The target is a DUF1877 family protein from Micropruina, with the sequence: MSFAVHFISAETAAAPHPLGDPVADLPDDEGDEDVEELTADEIAAWDGLHPRLVELLPAGAHDVSATPFARQLVHESTGMMVTWAHDDYEASVPFWSENATAELFDTLAAVTEAIEAATGRVGVDEISEARFLDHREQVQDTFAMMAAGFEQAMERQTVLGWLRSKFKR

The starting design is a minibinder of 74 residues and four helices: SYSRRIIRDLQHPLLSVKKYGIEEALKRILEFVGENPVPKRNARWLIEELKKVYEETGDEQVKEVIKALEEKYG

Here is the predicted structure of the unmutated complex.
């Protein structure tokens, strides 16, 4: 459970449903069989961008990883991720109550600005389904409510209780 | 793609093991898997990640969750 900003074309961002219905694109039981590798241009863009993203992160440990299919930056204490797959870029944070702060959302805004500048894309978030940078205060408030709701739900169950009541059904 | 969103949403609970402990991480994973369709490829990835957690911790709840996922996704 996490919140994400997706970086999409200005044309797509202006459309009525800019994030679409991701379930409609679900492959059969096996998931995505073929994903495209990052292009040389996408790798170069990441190499130019990710040191700046590291500078924007809060203090503490981070990890940068690479495969032919994706680059990823993870900030360990906040769980903030930047994921860079072929034609599919996003910044995300988990629904943790500790993340529902002005400081984290300032960081996420700065990361979003950097990615918009590097790509010419618009950062559209999953809560507003509109440009994140134009809706930050509303999005932060809703994030806080969702994070608290998830934590409260988790406090009511044990792992075995979850397996019996939710999972095996 | 949907597969990448599934992996993202499962990576975050795995990161929480160090911060919130194993039980909180497992609850978040189970809530996600119980409420969302998860392709078999993503479920196999999750099982392998949880096996690494079990090898490092010996936590019996992790073992029970692995068993349940293997029964559900084969």
């Amino acid at each position: 459970m996490s919140f994400a900003v997706h970086f999409i074309s200005a044309e797509t961002a202006a459309a009525p449903h800019p994030l679409g219905d991701p379930v409609a694109d679900l492959p059969d039981d096996e998931g995505d069989e073929d994903v495209e590798e990052l292009t040389a241009d996408e790798i170069a863009a990441w190499d130019g961008l990710h040191p700046r993203l590291v500078e924007l992160l809060p203090a503490g440990a981070h990890d940068v990883s690479a495969t032919p299919f994706a680059r990823q930056l993870v900030h360990e204490s906040t769980g903030m991720m930047v994921t860079w797959a072929h034609d599919d870029y996003e910044a995300s944070v988990p629904f943790w109550s500790e993340n529902a702060t002005a400081e984290l959302f300032d960081t996420l805004a700065a990361v979003t600005e950097a990615i918009e500048a590097a790509t010419g894309r618009v950062g559209v978030d999953e809560i507003s389904e509109a440009r994140f940078l134009d809706h930050r205060e509303q999005v932060q408030d809703t994030f806080a409510m969702m994070a608290a709701g998830f934590e409260q739900a988790m406090e009511r169950q044990t792992v075995l209780g979850w397996l019996r009541s939710k999972f095996k059904r | 793609s949907y597969s990448r969103r599934i992996i993202r949403d499962l990576q975050h609970p795995l990161l929480s093991v160090k911060k919130y402990g194993i039980e909180e991480a497992l609850k978040r994973i189970l809530e996600f898997v119980g409420e969302n369709p998860v392709p078999k490829r993503n479920a196999r990835w999750l099982i392998e990640e949880l096996k690494k957690v079990y090898e490092e911790t010996g936590d019996e709840q992790v073992k029970e969750v692995i068993k349940a996922l293997e029964e559900k996704y084969g």

At the outset, binder helix 1 lies across the target's strands and meets its N-terminal Met1 and Ser2, along with Trp96 and the acidic Asp88, Glu90, Glu98 and Glu126. Helices 2 and 4 face a hydrophobic helical surface that includes target Met154, Val159, Trp162, Leu163 and Phe167. All structures here are predicted, and all binding outcomes are computed from them rather than measured.

## Step 1: E31Y

Introducing E31Y into the binder increases its predicted affinity for the target. In helix 2, Glu31 rests against target Met1, Met154 and Trp162, and Tyr31 keeps these neighbours while adding Phe150. An aromatic ring probably suits this nonpolar patch better than a carboxylate, which is costly to remove from water. The change is carried forward.

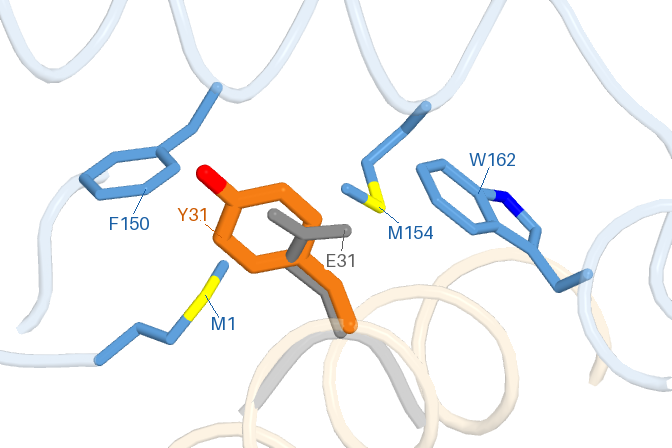
E31Y is shown with the old side chain in gray, the new one in orange, and target Met1, Phe150, Met154 and Trp162 in blue. Each close-up shows one of several predicted models, with close polar atoms joined by dashes; the discussion ignores those that don't recur across predictions.

## Step 2: A68M

The A68M variant shows essentially unchanged binding in the model. Ala68, in helix 4, touches target Arg169, whereas methionine reaches Leu163 and Phe167. Binder Leu69 loses its own contact with Phe167, so one hydrophobic contact may simply replace another. Alanine stays.

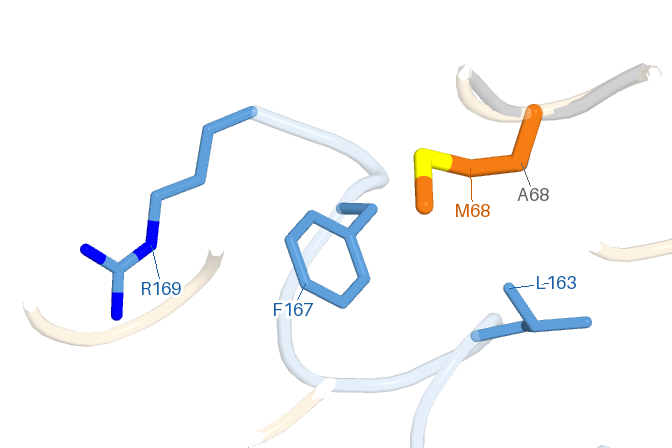
A68M is shown with target Leu163, Phe167 and Arg169.

## Step 3: D9F

Computed affinity following D9F turns out lower. Asp9, in helix 1, hydrogen-bonds to the backbone of target Met1 and Ser2 and to the Ser2 side chain. Phenylalanine retains only a bond between its backbone and that of Met1, presumably because its ring cannot serve these polar partners. The change is discarded.

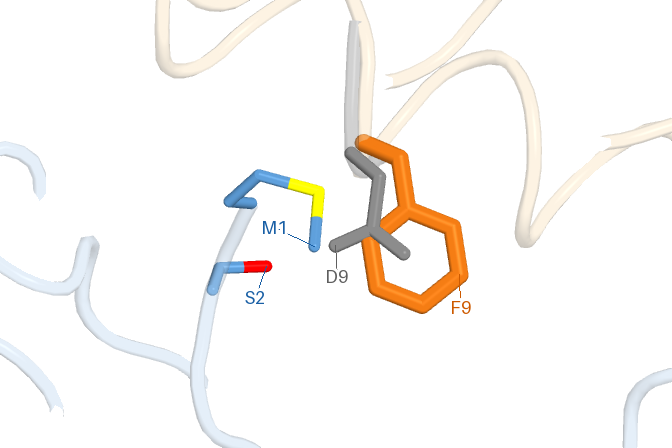
D9F is shown with target Met1 and Ser2.

## Step 4: Q11K/L30V/P39E

One would expect the Q11K/L30V/P39E variant to bind more weakly than the best design so far. Lys11 keeps the glutamine's contact with target Met81 and adds a hydrogen bond to Gln72. Val30 stays against target Trp162 and Leu163 but loses Phe167, while Glu39, in a loop, brings a negative charge near target Glu33. Lost packing and repulsion are both plausible causes, though neither is isolated. None of the changes is kept.

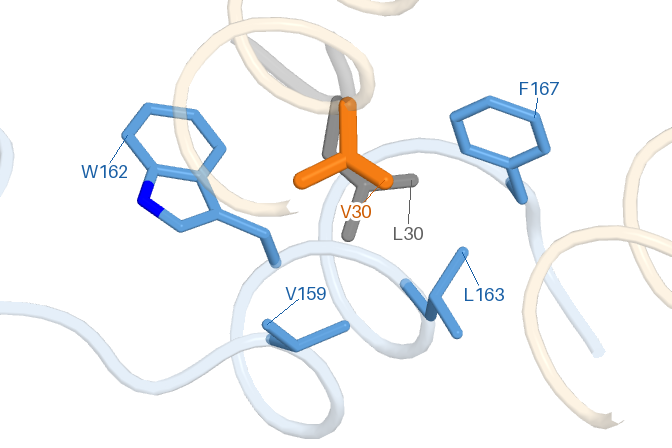
L30V is shown with target Val159, Trp162, Leu163 and Phe167.

## Step 5: D9K

Introducing D9K leaves predicted affinity about the same. Lysine gives up the aspartate's bonds to target Met1, but still bonds to the Ser2 backbone and forms a salt bridge with Glu126. The new pairing may offset the loss, which suggests that this position need not be acidic. Asp9 remains.

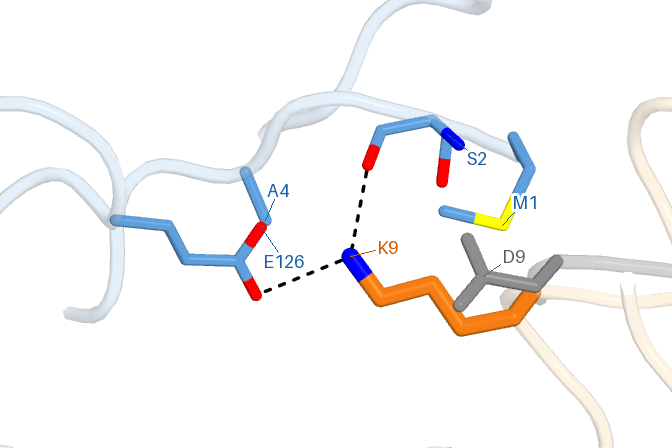
D9K is shown with target Met1, Ser2, Ala4 and Glu126.

## Step 6: K19E

The K19E variant shows poorer predicted binding and is set aside. Lys19, in helix 1, lies against target Trp96, hydrogen-bonds to the Ser77 backbone and pairs with Glu98. Glutamate loses all of this and only grazes target Glu76, consistent with an acidic region that prefers a positive partner.

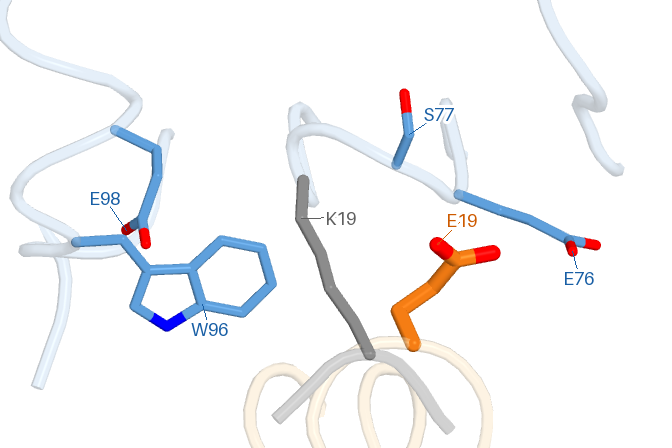
K19E is shown with target Glu76, Ser77, Trp96 and Glu98.

## Step 7: R8T/S16W/E35W

Modelled affinity following R8T/S16W/E35W turns out far lower. Beforehand, binder Arg8 forms salt bridges with target Glu90 and Glu126 and a hydrogen bond with Ser2. Binder Ser16 touches target Trp96, and binder Glu35 pairs with target Lys166. The variant cannot be placed reliably on the target, so its contacts are unknown. Losing the arginine's network or crowding Trp96 could be responsible, and all three changes are dropped.

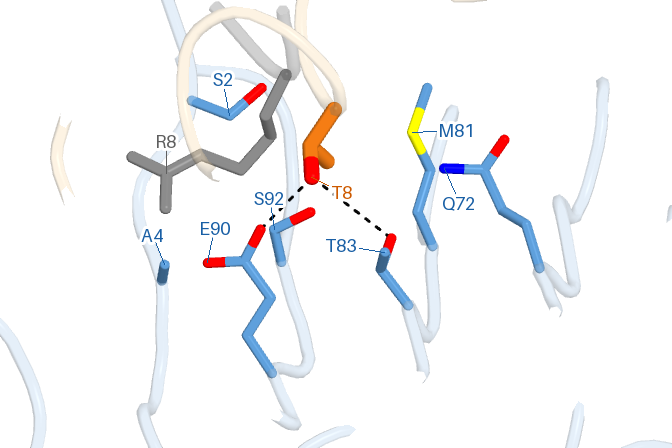
R8T is shown with target residues including Ser2, Met81, Glu90 and Ser92.

## Step 8: D9E

The D9E variant is expected to bind more tightly than the best design so far. Glutamate preserves hydrogen bonding to target Met1 and Ser2, although the backbone-to-backbone bond disappears. Its extra methylene may allow a more comfortable geometry, but the contacts alone do not explain the gain. D9E is carried forward with E31Y.

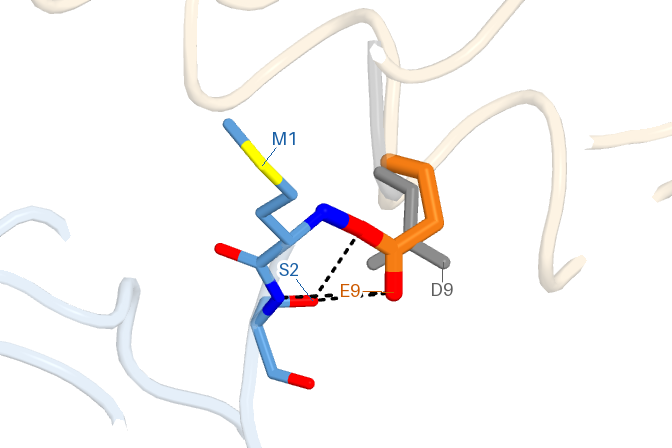
D9E is shown with target Met1 and Ser2.

## Step 9: I7G/L30V/E35N

Introducing I7G/L30V/E35N leaves computed affinity essentially unchanged. Binder position 7 has no lasting contact with the target before or after, and Val30 this time retains target Trp162, Leu163 and Phe167. Asn35 replaces the salt bridge to target Lys166 with a hydrogen bond. Valine thus appears tolerable at position 30, at least in this combination, but the set is not adopted.

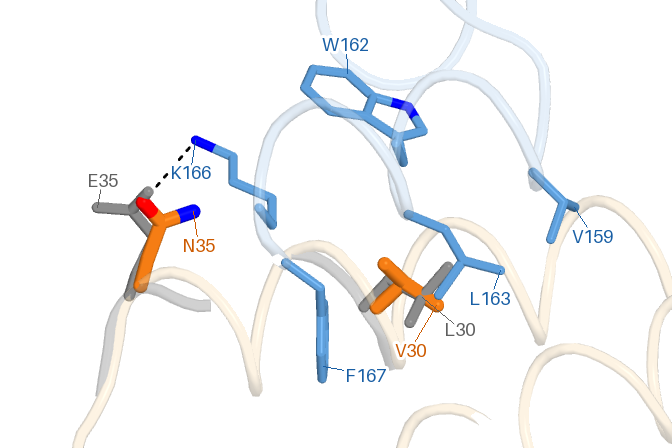
L30V and E35N are shown with target Val159, Trp162, Leu163, Lys166 and Phe167.

## Step 10: P13N/R41K/L69F

The P13N/R41K/L69F variant shows better predicted binding. Asn13 brushes target Met1, where proline had no stable contact, and may also relieve strain in helix 1. In helix 3, Lys41 exchanges the arginine's backbone hydrogen bond with target Glu30 for a salt bridge to Asp32. In helix 4, Phe69 settles against target Phe167, which leucine only skimmed. Any of these could contribute, and all three are carried forward.

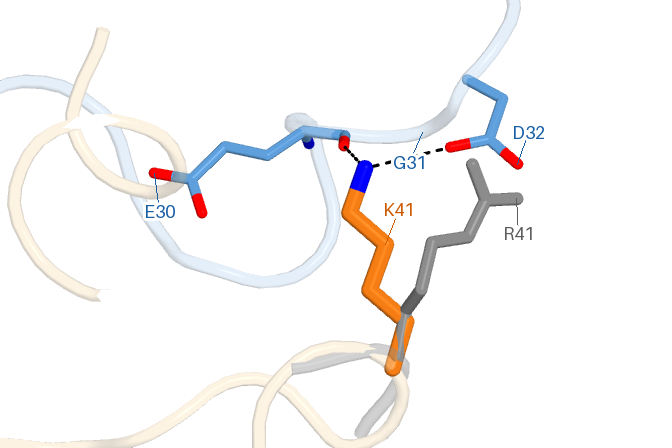
R41K is shown with target Glu30, Gly31 and Asp32.

## Step 11: Q11P

Predicted affinity following Q11P turns out much lower. Proline still touches target Met81 but loses the glutamine's hydrogen bond to Gln72. Further along helix 1, binder Leu15 loses target Trp96, and binder Lys19 its salt bridge to Glu98. Proline lacks the amide hydrogen that sustains a helix, so these wider losses may reflect a distorted backbone. Gln11 is retained.

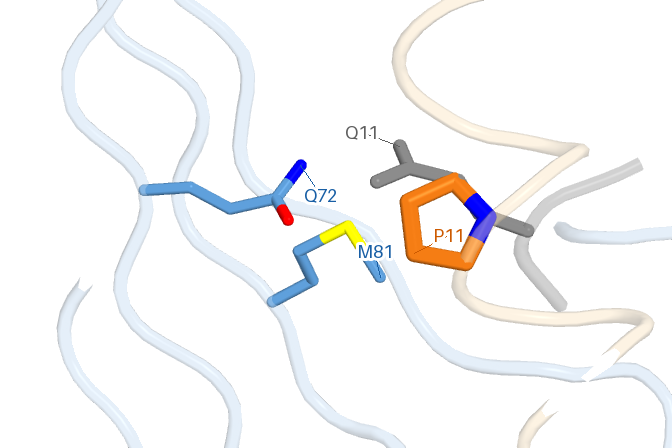
Q11P is shown with target Gln72 and Met81.

## Step 12: S3Y

One would expect the S3Y variant to bind about as tightly as the best design so far. Neither serine nor tyrosine, near the start of helix 1, engages the target consistently, which probably explains the indifference. The salt bridge from binder Lys41 to target Asp32 disappears without evident cost. Ser3 stays.

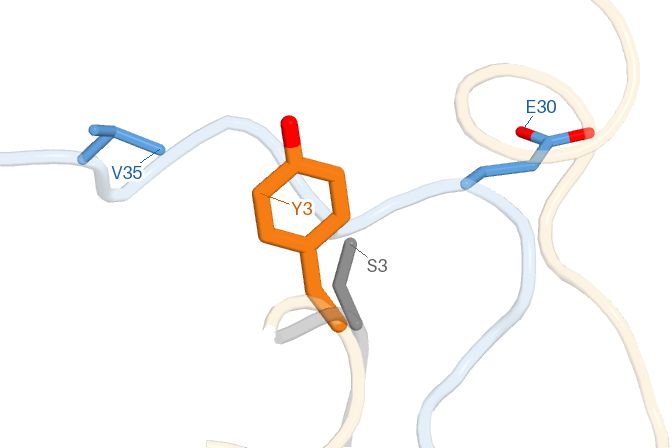
S3Y is shown with target Glu30 and Val35.

## Step 13: Q61R

Introducing Q61R makes little difference to modelled affinity. Gln61, in helix 4, rests on target Val159, which arginine scarcely reaches. Elsewhere, binder Lys40 gains a salt bridge to target Glu30 as Lys41 loses its bridge to Asp32, possibly an even exchange. The change is not kept.

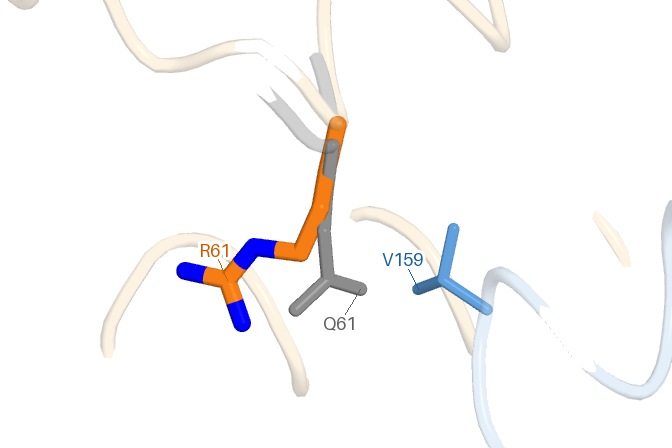
Q61R is shown with target Val159.

## Step 14: Y2R/E23D/E64K

The Y2R/E23D/E64K variant shows poorer computed binding and is discarded. Binder Tyr2 lies against target Pro27, whereas arginine only grazes Leu26. Binder positions 23 and 64 remain at the margin, near target Val159 and Leu163 respectively. Losing the contact between aromatic ring and proline is a plausible cause, although the other changes cannot be excluded.

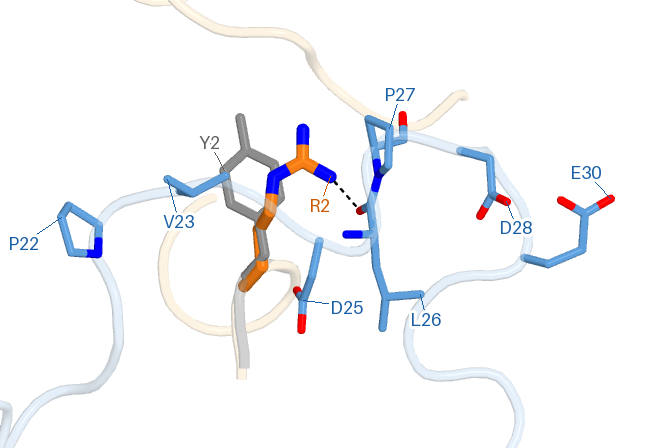
Y2R is shown with target residues including Leu26 and Pro27.

## Step 15: E9F/E23M/E24L

Affinity following E9F/E23M/E24L is predicted to be far lower. Phe9 still touches target Met1 and Ser2 but makes none of the glutamate's hydrogen bonds. In helix 2, Met23 remains peripheral, and Leu24 makes fuller contact with target Met154. The result echoes D9F and points to position 9, though the size of the drop cannot be assigned to it alone. The set is rejected.

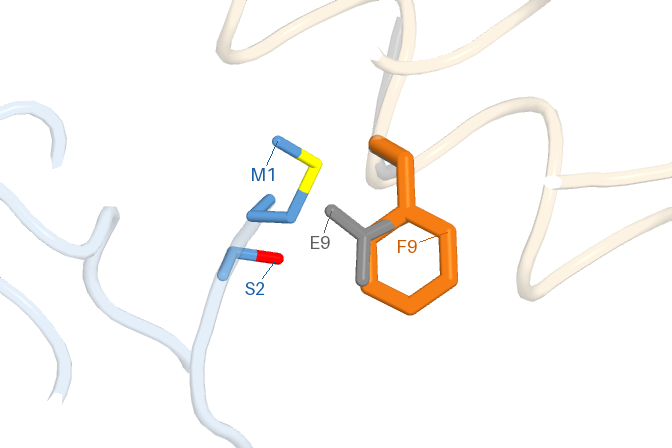
E9F is shown with target Met1 and Ser2.

## Step 16: E23D/F32Y/A68L

The E23D/F32Y/A68L variant is expected to bind more weakly than the best design so far. Asp23 stays marginal, Tyr32 keeps the phenylalanine's contact with target Met1, and Leu68 reaches target Phe167, where alanine only brushed Leu163. The Lys41 salt bridge is lost, but that also happens without penalty in steps 12 and 13. The contacts do not explain this decline, and the changes are dropped.

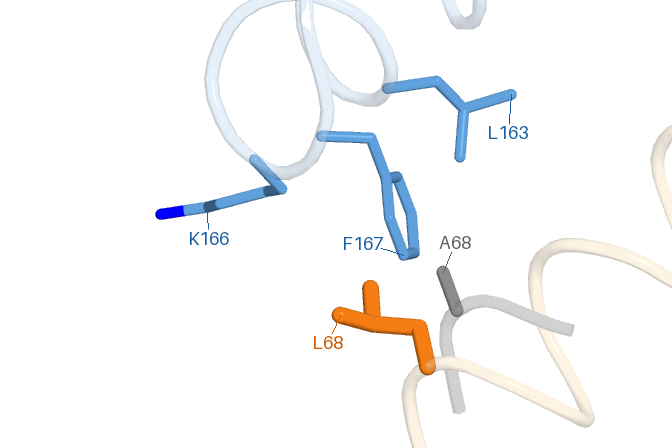
A68L is shown with target Leu163, Lys166 and Phe167.

## Step 17: R4P

Introducing R4P decreases the binder's predicted affinity. Arg4 lies against target Ala85 and forms a salt bridge with Asp88, whereas proline keeps only a faint contact with Ala85. Both the missing charge pair and a disturbance early in helix 1 may contribute. Arg4 is retained.

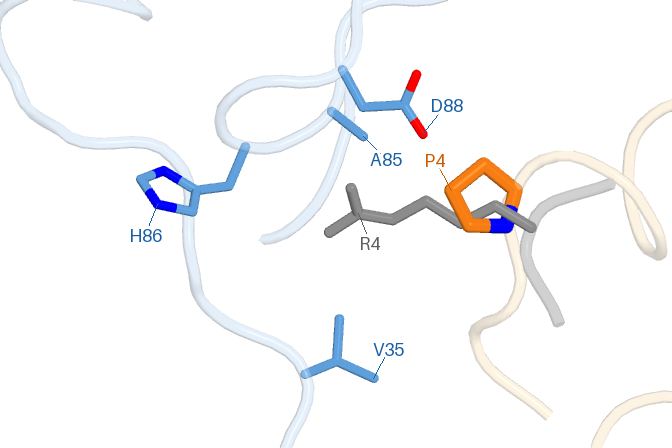
R4P is shown with target Val35, Ala85, His86 and Asp88.

## The resulting design

The best design overall emerges from step 10 and carries D9E/P13N/E31Y/R41K/L69F. It has a confidently modelled interface and is predicted to bind far better than the starting design. Its sequence is: SYSRRIIRELQHNLLSVKKYGIEEALKRILYFVGENPVPKKNARWLIEELKKVYEETGDEQVKEVIKAFEEKYG

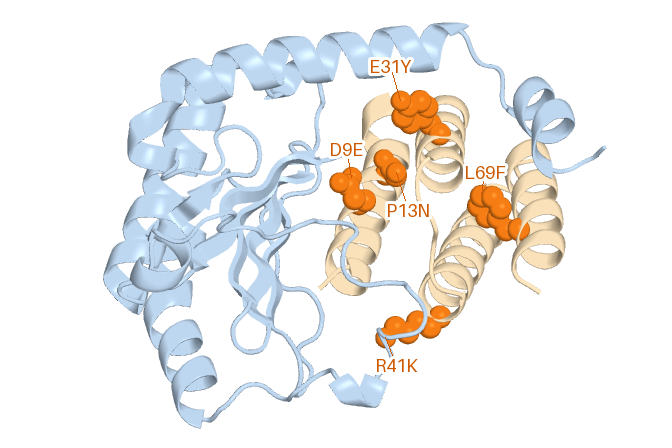
The whole complex is shown with the target in pale blue, the binder in pale orange, and the side chains that differ from the start as orange spheres.

The predictions favor a binder with a largely polar contact surface on helix 1 and a hydrophobic one on helices 2 and 4. On helix 1, Arg4, Arg8 and Lys19 supply positive charge to the target's carboxylates, while Gln11 and the unvaried His12 add hydrogen bonds and packing. Position 9 appears to need a polar side chain for the target's N-terminus, and glutamate fares best among those tried.

On the hydrophobic side, the clearest preference is for aromatic Tyr31 against target Phe150, Met154 and Trp162, beside an aliphatic residue at binder position 30. Phe69, which meets target Phe167, is supported only together with Asn13 and Lys41. Larger side chains at binder positions 3, 61 and 68 bring no predicted gain. The predictions argue against phenylalanine at position 9, a negative charge at position 19, and proline at positions 4 and 11 of helix 1.